Substitutions in a minibinder against transmembrane protein 256 homolog

The target is transmembrane protein 256 homolog from the plant group Pentapetalae, or possibly one domain of it. Its site is a largely nonpolar helical surface, bordered by polar side chains and a proline-rich N-terminal loop.

Target sequence: MPLSPLLPRPKLKRNQAMNPRLWHKVAAISGIAALGLGTYGSHGFKPNDPTYKQVWQTASLYHLVHTAALLAAPLTKHPNIFGGLLTAGIMAFSGTCYVVAYLEDRSYSRLAPFGGFAFIGAWASLLF

Starting binder, 63 residues: DEKKEQKKKLKNQQKQAKSINKDAEKIEEDADGDEDLDVIAYILYLIAYVLDLDASIQLAILN

In silico complex, binder last:
């Protein structure tokens, strides 16, 4: 029934992962925040302009998706680059979008593109 | 109404999670021992899992 391999990970990278618990702790904290903020965005967040609800919901989905990817950082070729860029992207993109949506003020959105580039950099680091 | 639209979005999110999970299975099958592809498949499995979990939690709150 489990189509995903939840069995023990390949041994090839276990001894080479520096500080694997760091990225697990960051992912755990971020995951709790993403689930809570996502639930708030769907059920508690009631902006005056309903377009900001979509901004919030997009932020929470990106937050959650990249948090899931962050759990795998210790298994990547460059854990600190992958993990660091994902974390920076979450803070810059999702954090900015949450602020924009909550304040209903798009002037704060100037930082969001930098978060998007951080995400792209993180994914690109998997190629090298 | 708003509840119906939200349930539709959440069920669509679960469909996307299942599609991502199937894509990850294909990548894992084609990897044939390639560590890079195994890691990518693992990341996709994690993404599918959290998307399905998020939708399940929110659907449970609506019901």
């Amino acid at each position: 029934m489990p189509l995903s391999p939840l069995l023990p990970r390949p041994k090839l990278k276990r001894n080479q992962a520096m500080n694997p618990r760091l990225w697990h702790k960051v992912a755990a904290i971020s995951g709790i925040a993403a689930l809570g903020l996502g639930t708030y965005g769907s059920h508690g967040f009631k902006p005056n302009d309903p377009t900001y609800k979509q901004v919030w919901q997009t932020a929470s989905l990106y937050h959650l998706v990249h948090t899931a990817a962050l759990l795998a950082a210790p298994l990547t070729k460059h854990p600190n680059i992958f993990g660091g860029l994902l974390t920076a992207g979450i803070m810059a993109f999702s954090g900015t979008c949450y602020v924009v949506a909550y304040l209903e003020d798009r002037s704060y959105s100037r930082l969001a593109p930098f978060g998007g580039f951080a995400f792209i950099g993180a994914w690109a680091s998997l190629l090298f | 109404d708003e509840k119906k639209e939200q349930k539709k979005k959440l069920k669509n999110q679960q469909k996307q999670a299942k599609s991502i999970n199937k894509d990850a299975e294909k990548i894992e099958e084609d990897a044939d021992g390639d560590e890079d592809l195994d890691v990518i498949a693992y990341i996709l499995y994690l993404i599918a899992y959290v998307l399905d979990l998020d939708a399940s939690i929110q659907l449970a709150i609506l019901n």

All structures and effects on binding are computed, and none has been tested by experiment.

The starting binder lays its second helix along the site, from a salt bridge between its Asp36 and target Lys77 to contacts between its C-terminal end and target His43. Each variant is made from and compared with the reference, the best design so far. Residues belong to the binder unless marked as the target's.

What happens when the starting design takes Val39Ser, Tyr42Gly and Leu46Val? The variant underperforms badly in silico. In the reference, Val39 rests on target Leu75, Tyr42 on target Ala72 and Leu75, and Leu46 on target Ala68 and Leu71. The variant has no reliable placement. Each substitution shrinks a side chain, so together they probably leave this nonpolar patch poorly covered.

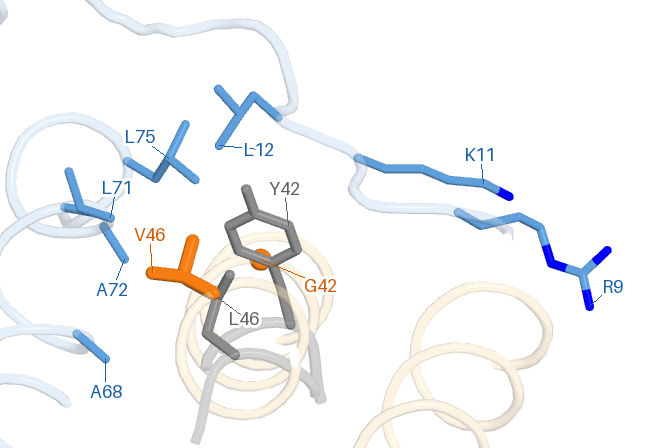
Leu46Val and Tyr42Gly near target Ala68, Leu71, Ala72 and Leu75, with old side chains gray, new ones orange and target residues blue. Throughout, dashed lines are the polar contacts of just the one model drawn; the discussion ignores those that don't recur across predictions.

How do Ile43Val, Tyr45Trp and Ile47Val fare? Predicted affinity is far lower. Ile43 normally sits among target Ala69, Ala72, Phe82 and Trp123, Ile47 meets target Val65 and Trp123, and Tyr45 lies against target Leu3 and Pro5. The binder no longer docks convincingly, perhaps because the valines fall short or tryptophan crowds the loop.

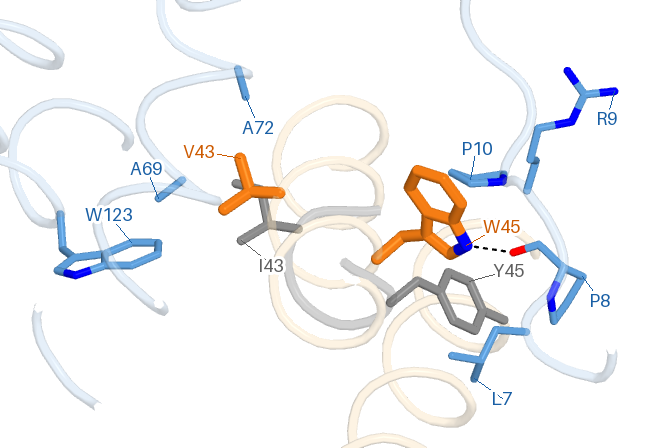
Ile43Val and Tyr45Trp with target Pro8, Ala69, Ala72 and Trp123.

What follows from Lys9Arg, Glu25Gln and Tyr42Phe? The modelled interface deteriorates sharply, and the binder's position becomes uncertain. In the reference's first helix, Lys9 only grazes target Gln57 and Glu25 has no lasting partner. Suspicion falls on the lost hydroxyl of Tyr42, but phenylalanine keeps the ring for packing against target Ala72 and Leu75, so the contacts leave this result unexplained.

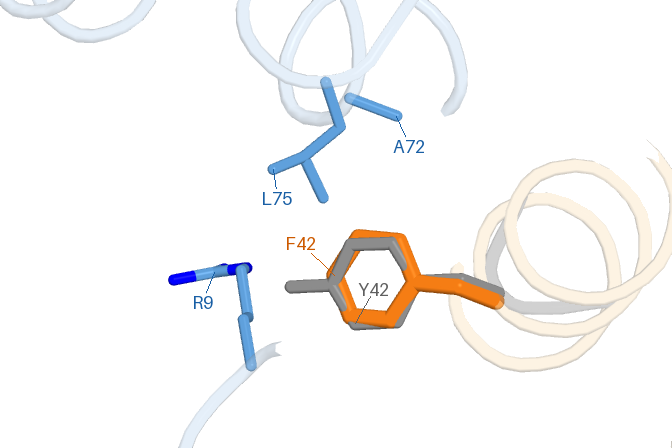
Tyr42Phe, overlaid on the reference pose, with target Arg9, Ala72 and Leu75.

What does Gln58Asn do alone? It outperforms the starting design in silico, and this variant becomes the reference. Near the end of the second helix, Gln58 hydrogen-bonds to target Ser42. Asparagine carries the same amide on a side chain one carbon shorter and bonds to target His43 instead, while the binder shifts position. The shorter reach seems to suit this polar edge.

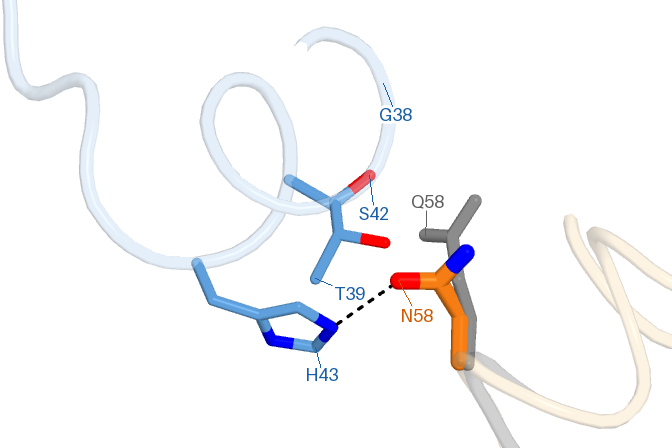
Gln58Asn beside target Thr39, Ser42 and His43.

With Asn58 in place, what comes of Leu46Asn and Val50Leu? The modelled interface improves, and both are kept. Asn46 contacts target Ala68 and Leu71 as leucine did, Leu50 retains target Leu64 and Ala68, and Ile47 gains contact with target Ala68. The longer side chain at 50 may fill space over that small alanine, though neither substitution is tested alone.

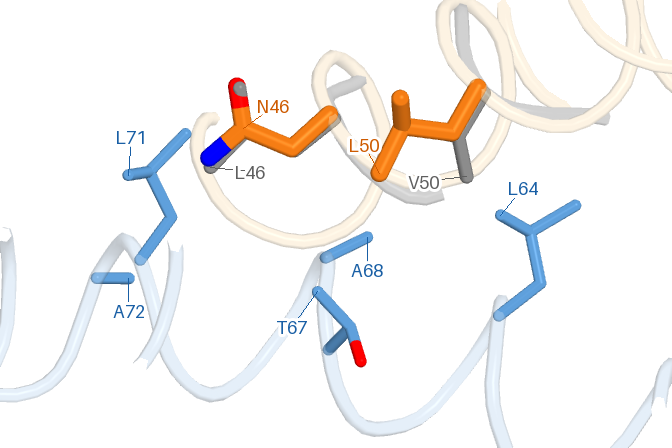
Leu46Asn and Val50Leu with target Leu64, Ala68 and Leu71.

How does the design respond to Gln6Met, Asn21Leu and Asp23Ala in the first helix? Predicted affinity is higher, and all three join the reference. Gln6 hydrogen-bonds to the backbone of target Ser42, whereas Met6 packs against that residue. Elsewhere, Leu51 gains target Leu64, and Asn58 gains packing and a hydrogen bond with target Thr39. Positions 21 and 23 have no consistent target contact before or after, but leucine and alanine favor helices and may steady the binder.

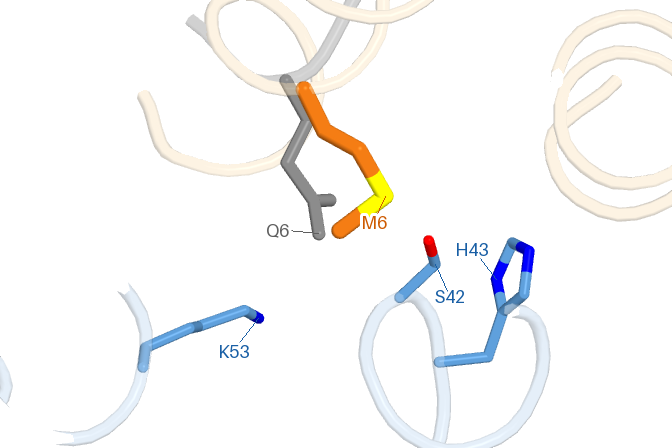
Gln6Met near target Ser42, His43 and Lys53.

What is the effect of Glu28Ile, Glu35Gln and Ile47Arg? The variant underperforms by a wide margin in silico and finds no dependable pose. In the reference, Glu28 brushes target Arg9 and Glu35 has no regular partner, while Ile47 lies on target Val65 and Ala68. Placing a charged arginine on that nonpolar surface is the likeliest difficulty.

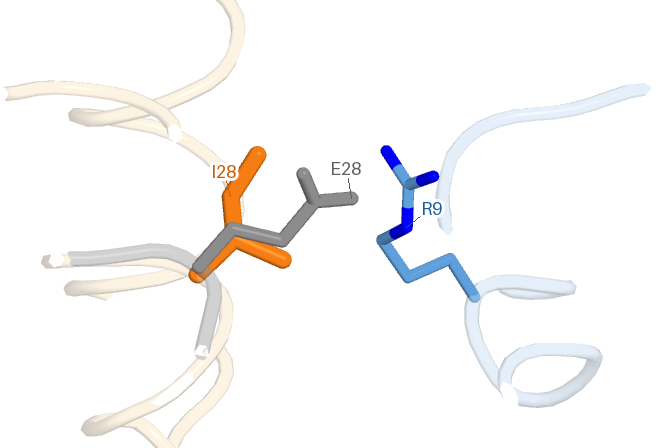
Glu28Ile, overlaid on the reference pose, with target Arg9.

Where do Glu28His and Leu50Trp lead? Predicted affinity is lower. Position 28 trades a glancing contact with target Arg9 for one with target Leu7. Leu50 sits among target Leu35, Leu64, Thr67 and Ala68, and tryptophan gives up the first of these while reaching target Gly31 and Leu71. Tyr42 gains target Arg9, but Leu51 loses target Leu64, and Asn46 loses a hydrogen bond to the backbone of target Ala68. The bulky ring appears to fit at its neighbors' expense.

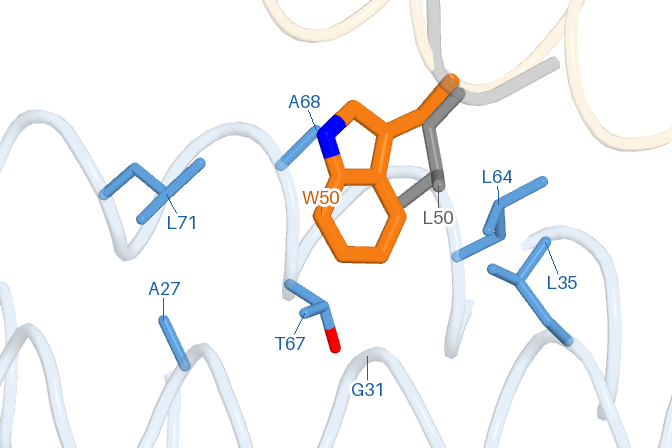
Leu50Trp among target Gly31, Leu35, Leu64, Thr67, Ala68 and Leu71.

What does Lys9Phe change? Predicted affinity stays about the same, so the reference stands. A hydrogen bond to target Gln57 gives way to ring packing on the same residue, plausibly an even trade. Asn46 again loses its bond to the target Ala68 backbone, which suggests that this bond is dispensable.

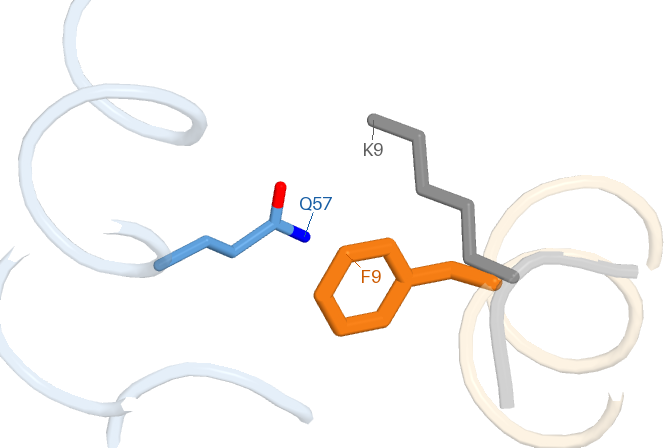
Lys9Phe beside target Gln57.

How does a variant with Met6Lys, Glu28Asp and Val39Met compare? Its modelled interface deteriorates severely, leaving no trustworthy arrangement. Lysine brings a charge where Met6 meets target Ser42, and methionine lengthens the compact side chain facing target Leu75. Either could matter more than shortening Glu28, which only skims target Arg9.

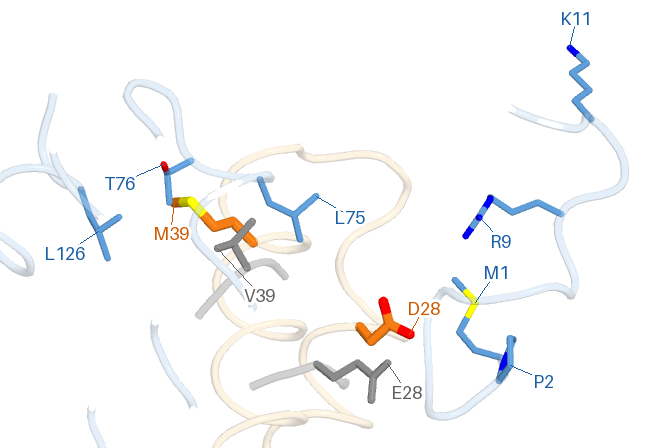
Val39Met and Glu28Asp with target Arg9, Leu75 and Thr76.

What results from Glu28Tyr, Ile40Ala and Ile43Trp? Predicted affinity is much lower, and the binder cannot be placed with confidence. Glu28 and Ile40 are marginal contacts in the reference, near target Arg9 and Leu126 respectively. Ile43 already nestles against target Phe82 and Trp123, so tryptophan may be too large for the space.

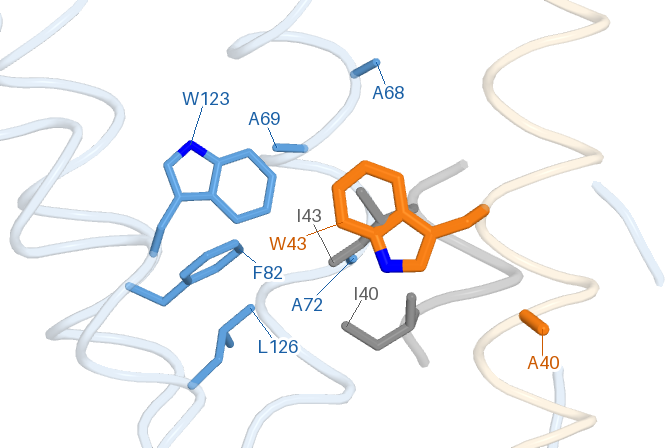
Ile43Trp and Ile40Ala with target Ala69, Ala72, Phe82, Trp123 and Leu126.

And Tyr42Phe, Ile43Leu and Leu53Trp? This variant underperforms heavily in silico, with no settled docking. It removes the hydroxyl from the ring lying on target Ala72 and Leu75, moves the branch point of the side chain facing target Phe82 and Trp123, and enlarges the residue on target Leu35. All the new side chains are hydrophobic, so that property alone appears insufficient.

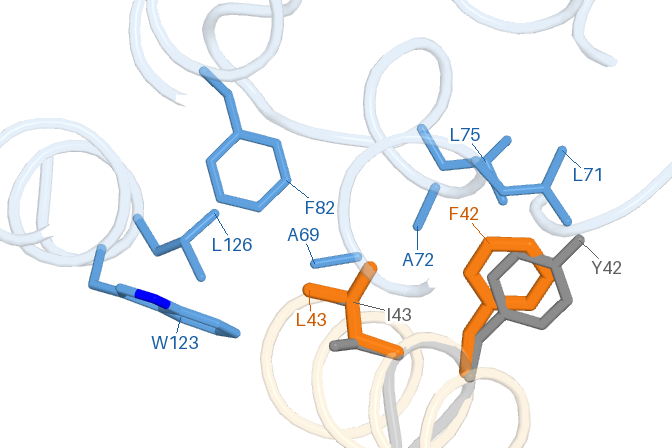
Tyr42Phe and Ile43Leu, overlaid on the reference pose, with target Ala72, Leu75, Phe82 and Trp123.

What happens with Ile43Glu and Leu62Ile? The modelled interface deteriorates greatly, and no credible pose emerges. Glutamate would bury a charge in the nonpolar hollow that Ile43 occupies, which is usually costly. That seems more damaging than reshaping Leu62 against target His43, although the two effects are not separated.

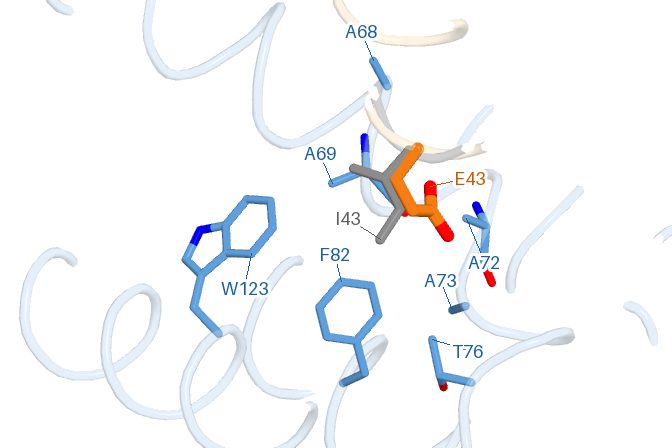
Ile43Glu, overlaid on the reference pose, with target Ala69, Ala72, Phe82 and Trp123.

How do Ile40Leu, Asn58Arg and Ile61Pro affect the design? Predicted affinity is far lower, and the binding mode is unresolved. In the reference, Asn58 hydrogen-bonds to target Thr39 and His43, Ile61 leans on that histidine, and Ile40 is peripheral. Arginine is probably too long to reproduce those bonds, and proline, lacking a backbone amide hydrogen, may distort the end of the helix.

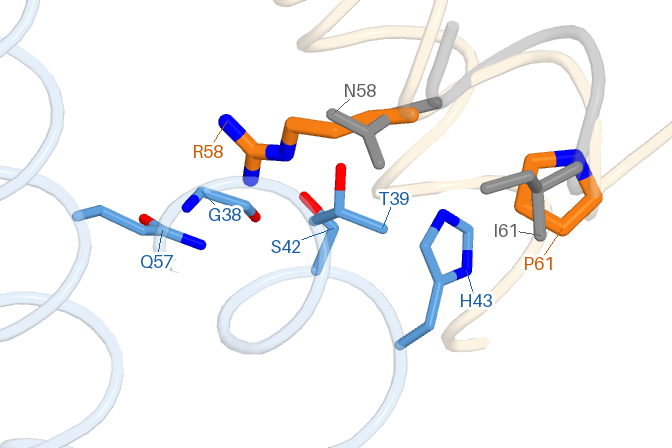
Asn58Arg and Ile61Pro, overlaid on the reference pose, with target Thr39, Ser42 and His43.

What does Gln13Arg do by itself? The variant is roughly level with the reference in silico and is not kept. Gln13, in the first helix, has no persistent target contact, and arginine only just reaches target Leu61. So light a touch apparently adds little.

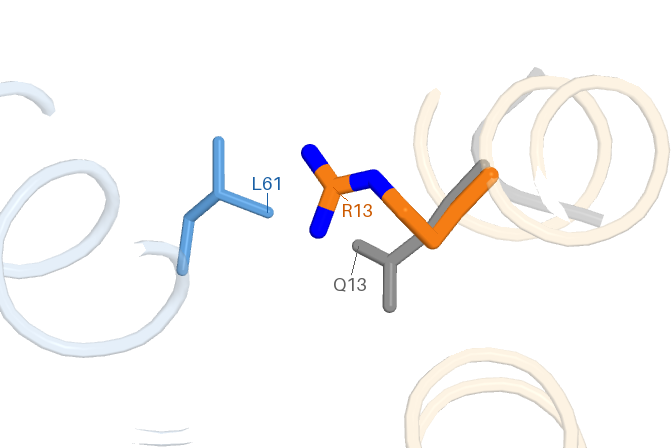
Gln13Arg near target Leu61.

What comes of combining Lys9Phe, Gln13Arg and Asp38Glu? The variant outperforms the reference in silico and replaces it. As before, Phe9 packs against target Gln57 in place of a hydrogen bond, Arg13 grazes target Leu61, and Asn46 loses its bond to the target backbone. In the second helix, Glu38 lies on target Leu12 just as aspartate did. The first two substitutions are each neutral alone, which points to Asp38Glu or to the combination, but the contacts show no clear cause.

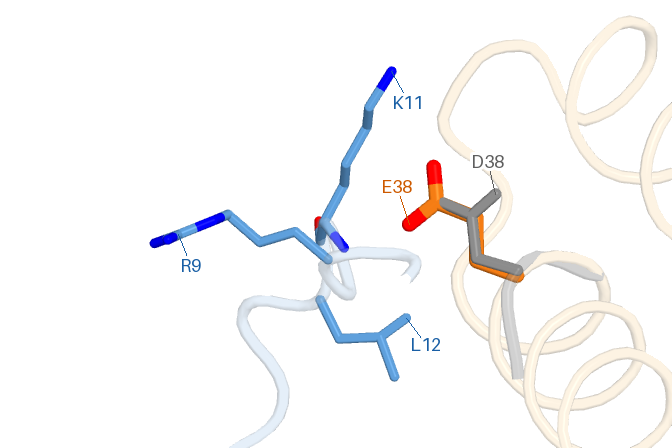
Asp38Glu with target Arg9, Lys11 and Leu12.

What follows from Met6Gln, Arg13Phe and Asp52Val? The modelled interface deteriorates markedly. Where Met6 packs against target Ser42, glutamine hardly reaches target Ser42 and His43. Phe13 loses the faint contact with target Leu61, and valine cannot make the hydrogen bond from Asp52 to the backbone of target Leu3. Phe9 also loses target Gln57, Leu50 loses target Thr67, and Asn58 loses its bond to target Thr39, suggesting that the loosening spreads along the interface.

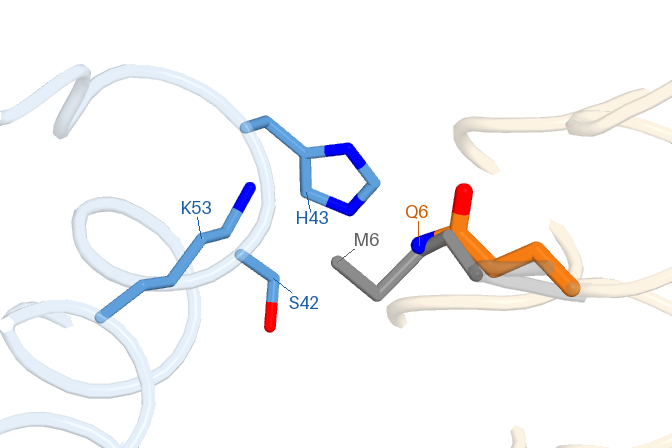
Met6Gln near target Ser42, His43 and Lys53.

The best design overall carries Gln6Met, Lys9Phe, Gln13Arg, Asn21Leu, Asp23Ala, Asp38Glu, Leu46Asn, Val50Leu and Gln58Asn. It far outperforms the start in silico, and its interface is predicted with confidence.

Final sequence: DEKKEMKKFLKNRQKQAKSILKAAEKIEEDADGDEDLEVIAYILYNIAYLLDLDASINLAILN

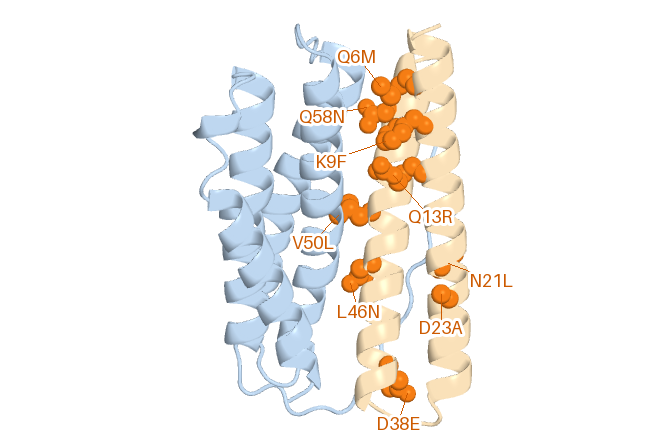
The final complex, with the target pale blue, the binder pale orange and side chains that differ from the start as orange spheres.

For this target, the predictions favor a helix with a closely fitted nonpolar face: Val39 and Tyr42 at target Leu75, Ile43 against target Phe82 and Trp123, and Ile47, Leu50 and Leu51 over the patch formed by target Leu64, Val65 and Ala68. Position 46 accepts asparagine. At the polar edge they favor a short amide at 58 for target Thr39 and His43, the only gain traced to a single substitution, with Met6, Ile61 and Leu62 packing nearby. The best model also holds the target's loops through acidic side chains, with Asp36 pairing with target Arg14 and Lys77, Glu38 resting on target Leu12, and Asp52 bonding to the backbone of target Leu3.

The predictions disfavor charge at 43 or 47, tryptophan at 50 or 53, arginine at 58, proline at 61, and the tested replacements of Met6, Val39, Tyr42, Ile43 and Asp52. Each of these cautions is inferred from variants with several substitutions, with the most repeated evidence in the nonpolar core supporting isoleucine at 43.